Designing a minibinder against a Rhodococcus nucleotidyltransferase domain-containing protein

The target is a nucleotidyltransferase domain-containing protein from Rhodococcus, possibly just one domain of it.

Target sequence: MPEYIPEREALQKGVSRVAADAAQMRRIRADAKAKRARARVRDPERNRRLRELLIARSEDIAEVTVRYGATDISLFGSLARGDADQDSDIDLLVNLPGSYFDQALAMVELANELTELLGVRVDVSTRYLLAYRSDGGALRRRIECDEIPLTCLDF

Starting minibinder: PPPPLSPAKRRRYEKLEAELLARLKEVKKRFAASGSPNPAYRVRKLIEYLDDYLVFEVFSDDA

Structure prediction before any mutation:
Amino acid sequence: MPEYIPEREALQKGVSRVAADAAQMRRIRADAKAKRARARVRDPERNRRLRELLIARSEDIAEVTVRYGATDISLFGSLARGDADQDSDIDLLVNLPGSYFDQALAMVELANELTELLGVRVDVSTRYLLAYRSDGGALRRRIECDEIPLTCLDF
Amino acid sequence: PPPPLSPAKRRRYEKLEAELLARLKEVKKRFAASGSPNPAYRVRKLIEYLDDYLVFEVFSDDA
Repeated sequence: MPEYIPEREALQKGVSRVAADAAQMRRIRADAKAKRARARVRDPERNRRLRELLIARSEDIAEVTVRYGATDISLFGSLARGDADQDSDIDLLVNLPGSYFDQALAMVELANELTELLGVRVDVSTRYLLAYRSDGGALRRRIECDEIPLTCLDF
Repeated sequence: PPPPLSPAKRRRYEKLEAELLARLKEVKKRFAASGSPNPAYRVRKLIEYLDDYLVFEVFSDDA
């Protein structure tokens, strides 16, 4: 007879609700992103402004990233490809220390600090967390084609 | 379709579930206290990666 523990059932319900919310939110965001991609209009001036911002604030960015133990910092995504639009984020790829959960949390906190520093939305990904994507490595391969080490931006 | 959960995978899933709930509650509180812009967005990004982590840990082969 299976062991029934009320506290375990309550915990499983809480985590299952969080997981279901995440799946729903991922679908909503994917649909919205696909719709925007169909209507996307490139903004070369925004692309240039954001790259210039990264160069101008490079020492401040380094100070923040060092506090997180971040290394091998690269730009990727539309900004790295030169095809940013008016809604494009700054997408950064880093190595971070720690377990999967430590890196996921640090990734979000680092993105928050860099967004406040730069005044533009920054998203951070780690090479370790990309290996856990359920897309057969598709995103990792695309990033590997696009990434530009931050030290290689025109400084 | 997901494969059946072994007892070892079920225990691992339950441990990760407990950690996820506790850490997400902490993260929501910290982002609200810090005045972070778009705290809900930050939590959703974290959940996306943690969802992939849960699926990977439950269904991956042991190394």

Nothing here has been tested at the bench: every structure and every effect on binding is a model's prediction.

The first round mutates the binder at E14Y, R30Q, Y41M and R42F. Glu14 has no regular partner, Arg30 pairs with target Glu109, Tyr41 hydrogen-bonds to target Asp123, and Arg42 to target Thr115 and the Val122 backbone. Binding after these mutations is predicted to be weaker. The variant cannot be placed reliably, perhaps because so many polar anchors go at once.

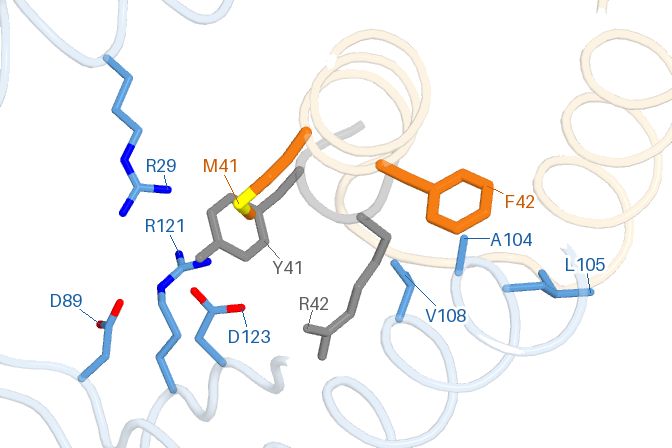
R42F and Y41M near target Val108, Arg121 and Asp123, with old side chains gray, new ones orange and target residues blue. The close-ups each come from a single predicted structure, whose polar contacts are dashed; the discussion ignores those that don't recur across predictions.

Round two makes R10V, E48D, D52M and F56W in the starting design. Arg10 grazes target Gln12, Glu48 pairs with target Arg29, Asp52 with target Arg26 and Arg133, and Phe56 rests on target Tyr132. In silico, affinity declines relative to the running best. No convincing complex emerges; shortening one acid and removing another may undermine the pairing with those arginines.

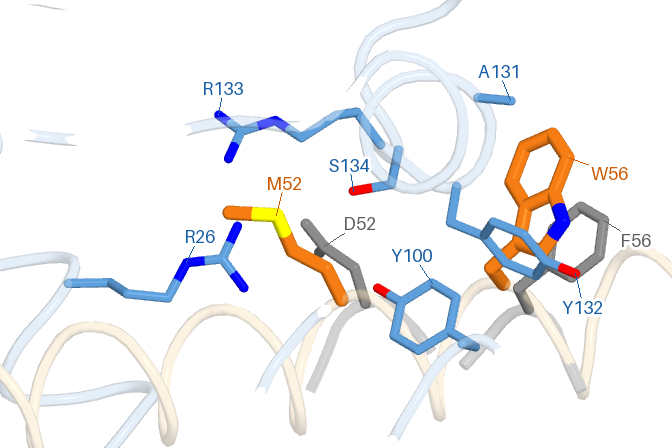
D52M and F56W, overlaid on the earlier pose, near target Arg26, Tyr132 and Arg133.

Round three combines R10Q, L20A, R42Y and Y53I. Arg10 and Leu20 make little contact, Arg42 lies along target Val108, Ala111 and Asn112, and Tyr53 meets target Tyr100 and Tyr132. The variant's predicted affinity increases, and all four mutations carry forward. Tyr42 keeps the hydrogen bonds to target Thr115 and Val122, while Gln10 has no partner. The binder shifts, giving up Asp52's salt bridge to target Arg26 but bringing its Leu16, Glu19, Ala20 and Ile53 against target Phe101. Smaller side chains at 20 and 53 may let both helices close around that ring.

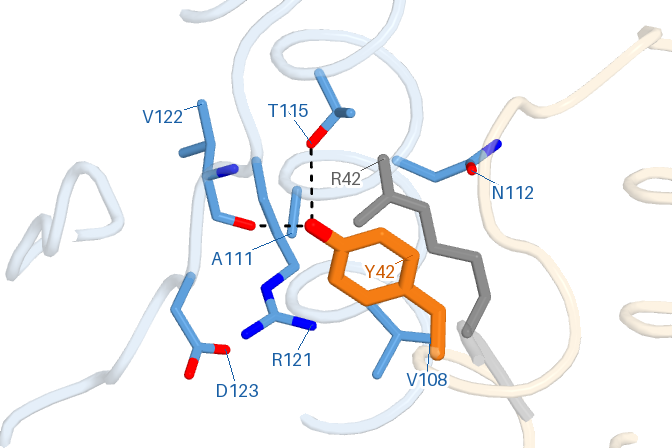
R42Y beside target Ala111, Asn112, Thr115 and Val122.

Next come D51T and F56Y, where Asp51 only brushes target Val15 and Phe56 lies against target Tyr132. Binding after the pair is predicted to be stronger, and both are kept. Tyr56 holds the same partner, while Thr51 settles against Gly14, Val15 and Val18 of the target. Threonine, uncharged and bearing a methyl group, plausibly suits this nonpolar patch better than a carboxylate.

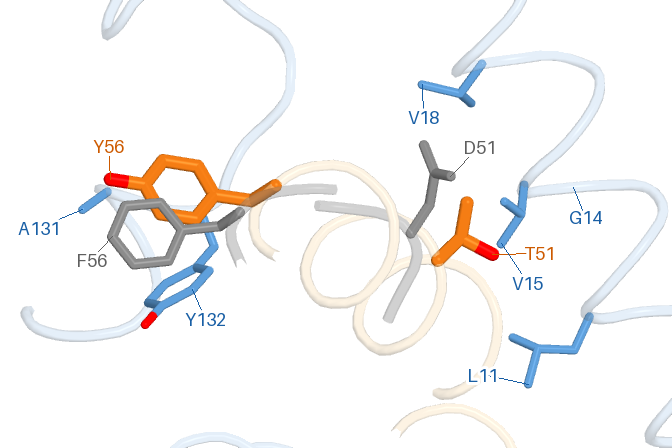
D51T and F56Y with target Gly14, Val15, Val18 and Tyr132.

Round five introduces K28Y, Y49M, L50N and I53H. Lys28 forms a salt bridge with target Glu7, Tyr49 contacts target Met107 and Arg133, and Leu50 and Ile53 both touch target Phe101. In silico, affinity falls far below the running best. There is no trustworthy placement to inspect, but losing a charge pair while making the Phe101 contacts more polar could be responsible.

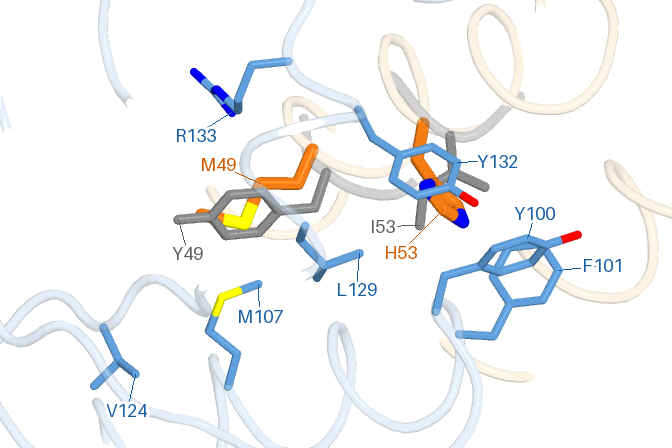
Y49M and I53H, overlaid on the earlier pose, among target Tyr100, Phe101, Met107 and Tyr132.

Round six pairs E19F with L24Q. Glu19 leans on target Phe101, and Leu24 on target Glu7. The variant's predicted affinity decreases sharply, and the model cannot settle on a binding mode. Crowding at Phe101 or loss of the leucine's nonpolar surface are both candidates.

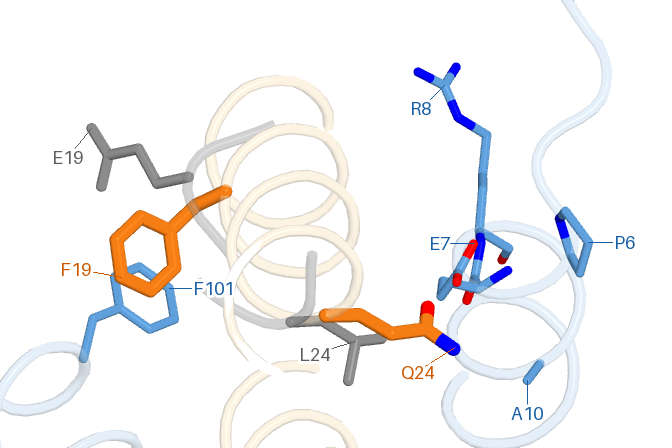
E19F and L24Q, overlaid on the earlier pose, near target Glu7 and Phe101.

Round seven brings L21Q, D52E, I53F and E57R. Leu21 touches target Ile5, Glu7 and Arg8, Asp52 pairs with target Arg133, Ile53 sits among the target's Tyr100, Phe101, Leu129 and Tyr132, and Glu57 hydrogen-bonds to that last tyrosine. Binding after these mutations is predicted to be much weaker. Gln21 finds the target's Arg8 backbone and Glu52 switches to target Arg29, but Phe53 loses target Leu129, Arg57 lacks the hydrogen bond, and Ala20 leaves target Phe101. The bulkier residues may unseat the helices.

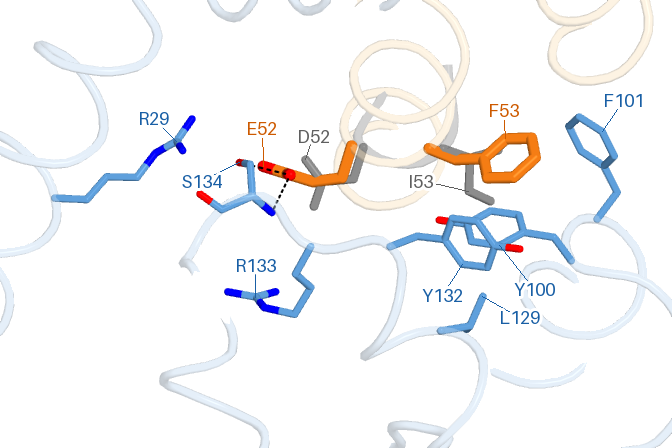
I53F and D52E with target Arg29, Phe101, Tyr132 and Arg133.

Round eight is E26I, at a glutamate that scarcely reaches target Leu105. In silico, affinity improves over the running best, so Ile26 stays. It now rests against Leu105, and although Glu57 loses its hydrogen bond to target Tyr132, Tyr49 gains target Leu129. With only one mutation the credit is clear, and the likely reason is that an aliphatic side chain covers a leucine better than an acid does.

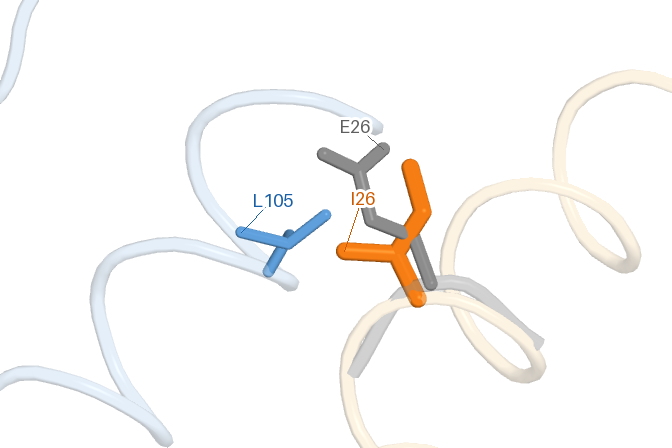
E26I next to target Leu105.

Round nine tries Y42R and T51S. Tyr42 hydrogen-bonds to target Thr115 and Val122, and Thr51 covers target Gly14, Val15 and Val18. The variant's predicted affinity decreases. Arg42 keeps those bonds and even adds a salt bridge to target Asp123, while Ser51 bonds to the Val15 backbone but loses Val18. The new polar contacts apparently fail to repay the loss of the ring, the methyl group, or both.

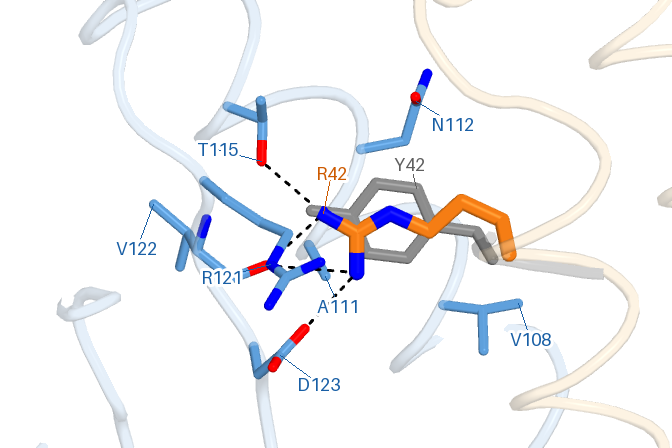
Y42R beside target Thr115, Val122 and Asp123.

Round ten makes I26V and R30S, where Ile26 contacts target Leu105 and Arg30 pairs with target Glu109. Binding after the two is predicted to be about the same, and neither is adopted. Val26 still reaches Leu105, whereas Ser30 hardly meets Glu109. That salt bridge seems dispensable, and a smaller aliphatic residue seems enough at 26.

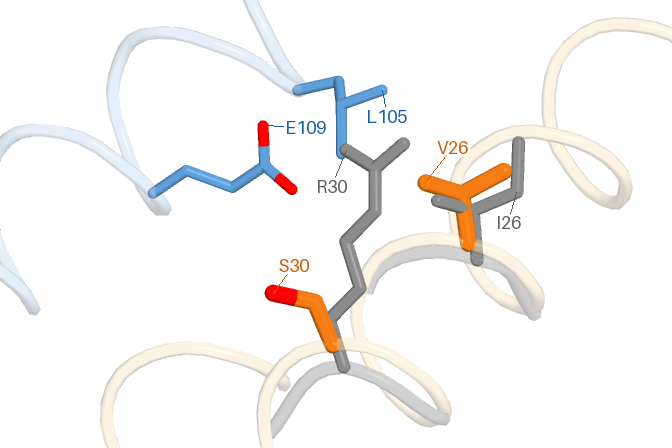
I26V and R30S facing target Leu105 and Glu109.

Round eleven combines F31D and S36N. Phe31 lies over target Glu109 and Asn112, and Ser36 hydrogen-bonds to the same asparagine. In silico, affinity drops relative to the running best. Asp31 only skims Asn112, Asn36 has no lasting partner, and binder Val27 comes off target Leu105 and Val108. An acid near Glu109 may be repelled, though the lost ring or hydrogen bond could matter as much.

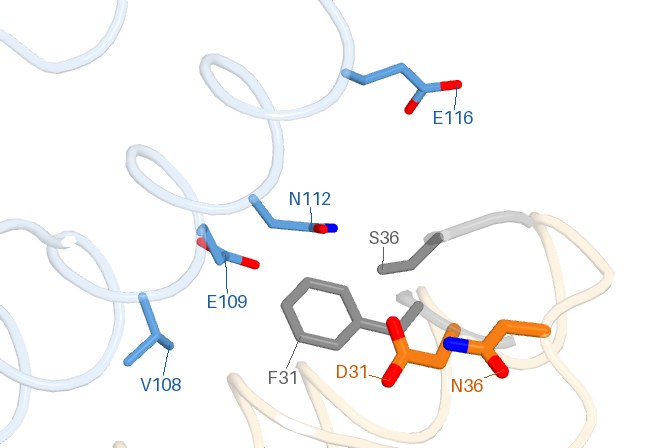
F31D and S36N near target Glu109 and Asn112.

Round twelve introduces A20V, L24N, Y49K and D52E. Ala20 touches target Phe101, Leu24 target Glu7 and Leu11, Tyr49 target Met107, Leu129 and Arg133, and Asp52 target Arg133 and Ser134. The variant's predicted affinity decreases greatly, with no dependable docking. A lysine among hydrophobic residues and next to an arginine is one suspect, but any of the four could contribute.

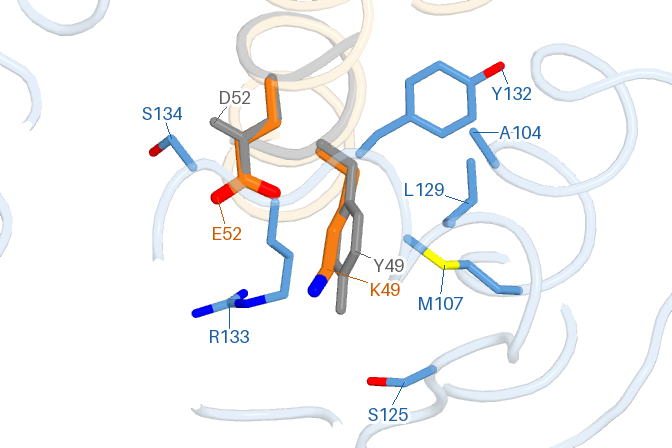
Y49K and D52E with target Met107, Leu129, Arg133 and Ser134.

Round thirteen makes L16M and A20V, both at residues that touch target Phe101. Binding after this pair is predicted to be far weaker. Val20 stays on the ring, but Met16 moves to target Tyr100, Glu19 loses Phe101, and Arg23 loses target Leu105. A branched residue at 20 may wedge the first helix away, although the methionine's part cannot be separated.

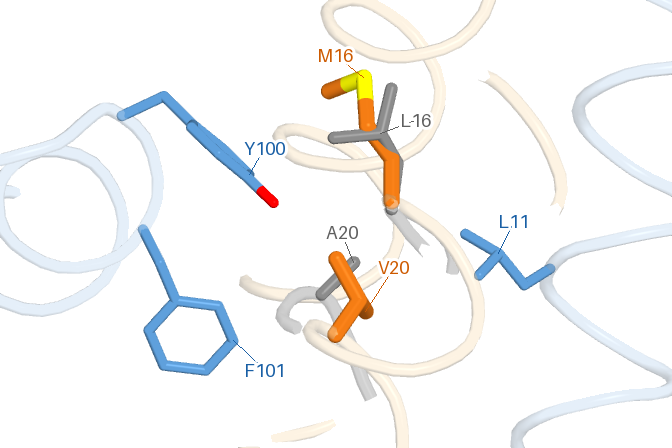
A20V and L16M around target Tyr100 and Phe101.

Round fourteen combines R23V, T51R, L54S and F59M. Arg23 spans target Phe101 and Leu105 and pairs with target Asp102, while Thr51, Leu54 and Phe59 all meet target Val15. In silico, affinity declines steeply from the running best. The binder's position is left uncertain, plausibly because both the arginine's reach and the nonpolar cover over Val15 are disturbed.

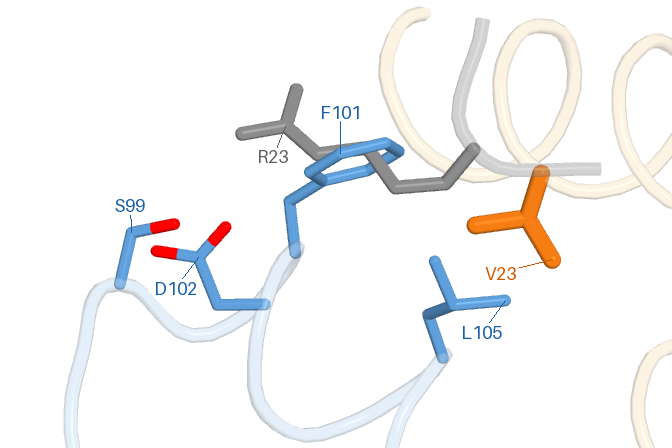
R23V near target Phe101, Asp102 and Leu105.

Round fifteen pairs S34R with Y49V. Ser34 makes glancing contact with target Glu116, and Tyr49 touches target Met107 and Leu129 and hydrogen-bonds to target Arg133. The variant's predicted affinity increases, and both mutations carry forward. Arg34 finds no consistent partner, while Val49 nestles against target Ala104 and Met107. A compact hydrophobic fit may outweigh the lost hydrogen bond, though the arginine could also help this acidic region from a distance.

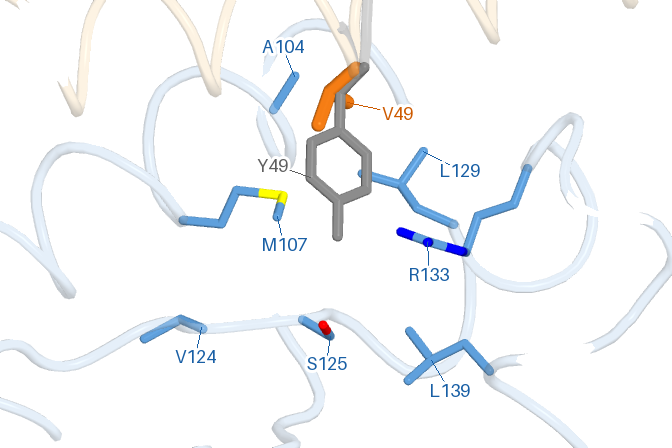
Y49V among target Ala104, Met107, Leu129 and Arg133.

Round sixteen brings A20E, P37V, N38G and Y41F. Ala20 meets target Phe101, Pro37 sits on target Thr115 and Glu116, Asn38 is marginal, and Tyr41 lies along target Arg121 and hydrogen-bonds to target Asp123. Binding after these mutations is predicted to be much weaker. Glu20 bonds to target Tyr100, but Leu16 and Glu19 leave Phe101, and Val37, Gly38 and Phe41 largely disengage. Crowding at 20, a looser loop and the missing hydroxyl may all contribute.

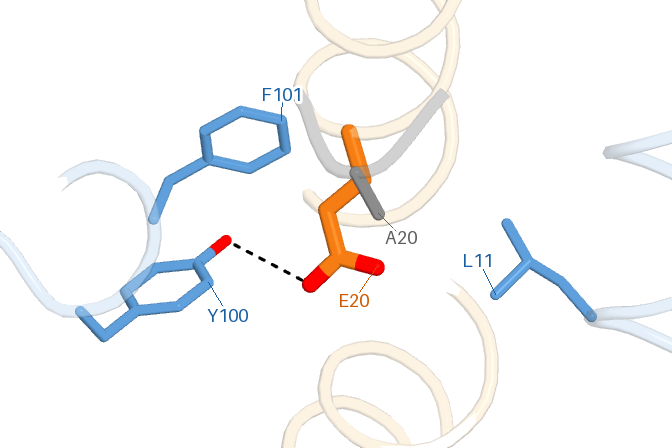
A20E beside target Tyr100 and Phe101.

Round seventeen makes N38Y and R44K. Asn38 brushes target Asn112 and Arg121, and Arg44 has no stable partner. In silico, affinity is on par with the running best, which stays unchanged. Tyr38 lies against target Thr115 and Arg121, and Lys44 remains free. The contacts do not explain why the added ring brings no gain.

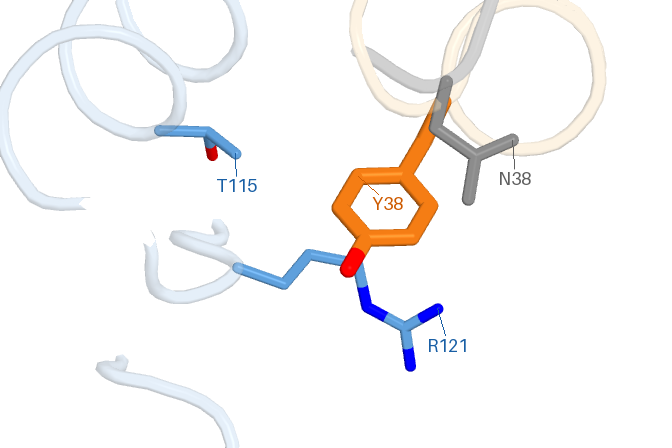
N38Y with target Thr115 and Arg121.

Round eighteen is L50Q, at a leucine touching target Phe101. The variant's predicted affinity is essentially maintained, and Leu50 is retained. Gln50 still meets the ring, presumably through its methylene groups, so this position tolerates some polarity.

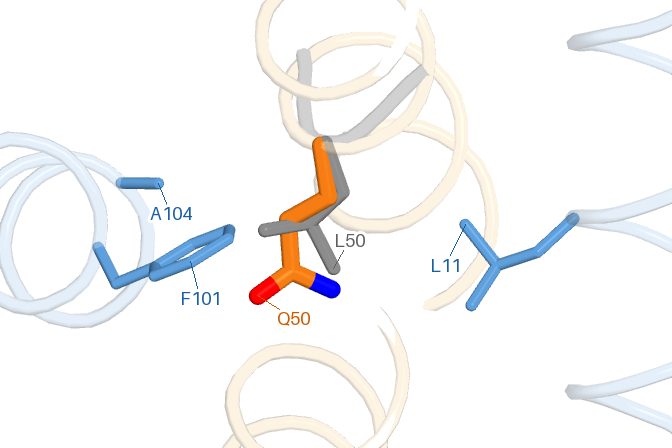
L50Q among target Leu11, Phe101 and Ala104.

The best design overall is that of round fifteen, carrying R10Q, L20A, E26I, S34R, R42Y, Y49V, D51T, Y53I and F56Y. It is predicted to bind far better than the start, with a confidently modelled interface.

Final sequence: PPPPLSPAKQRRYEKLEAEALARLKIVKKRFAARGSPNPAYYVRKLIEVLTDILVYEVFSDDA

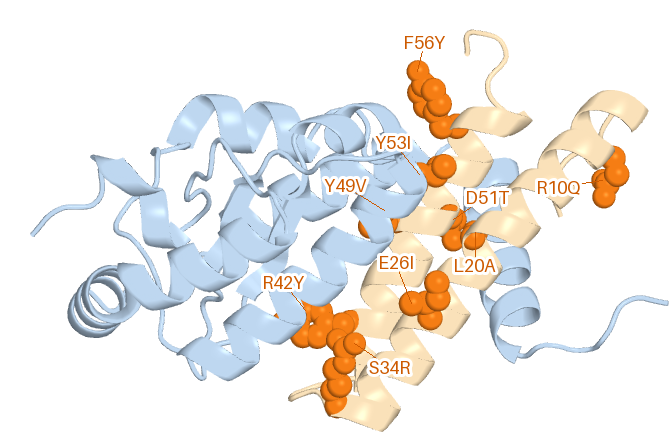
The whole final complex, with the target pale blue, the binder pale orange and side chains that differ from the start as orange spheres.

The predictions favor a binder that closes snugly around target Phe101, using Leu16, Glu19, Arg23 and Leu50 with a small alanine at 20 and an isoleucine at 53. They also favor modest aliphatic side chains at 26 and 27 over target Leu105, and at 46 and 49 near target Ala104. The patch around target Val15 is best served by threonine at 51 alongside Leu54, Val55 and Phe59, and target Tyr132 by Ile53 and Tyr56.

The preferred polar anchors are Tyr41 to target Asp123, Tyr42 to target Thr115 and the Val122 backbone, Ser36 to target Asn112, and the binder's Arg23, Lys28 and Asp52 to target Asp102, Glu7 and Ser134 respectively. Positions 30, 38, 44 and 50 look more forgiving. Most mutations came in groups, so individual blame is tentative, but the predictions argue against enlarging 20 or 53, putting charge at 31, 49 or 51, and trading close nonpolar fit for extra polar contacts.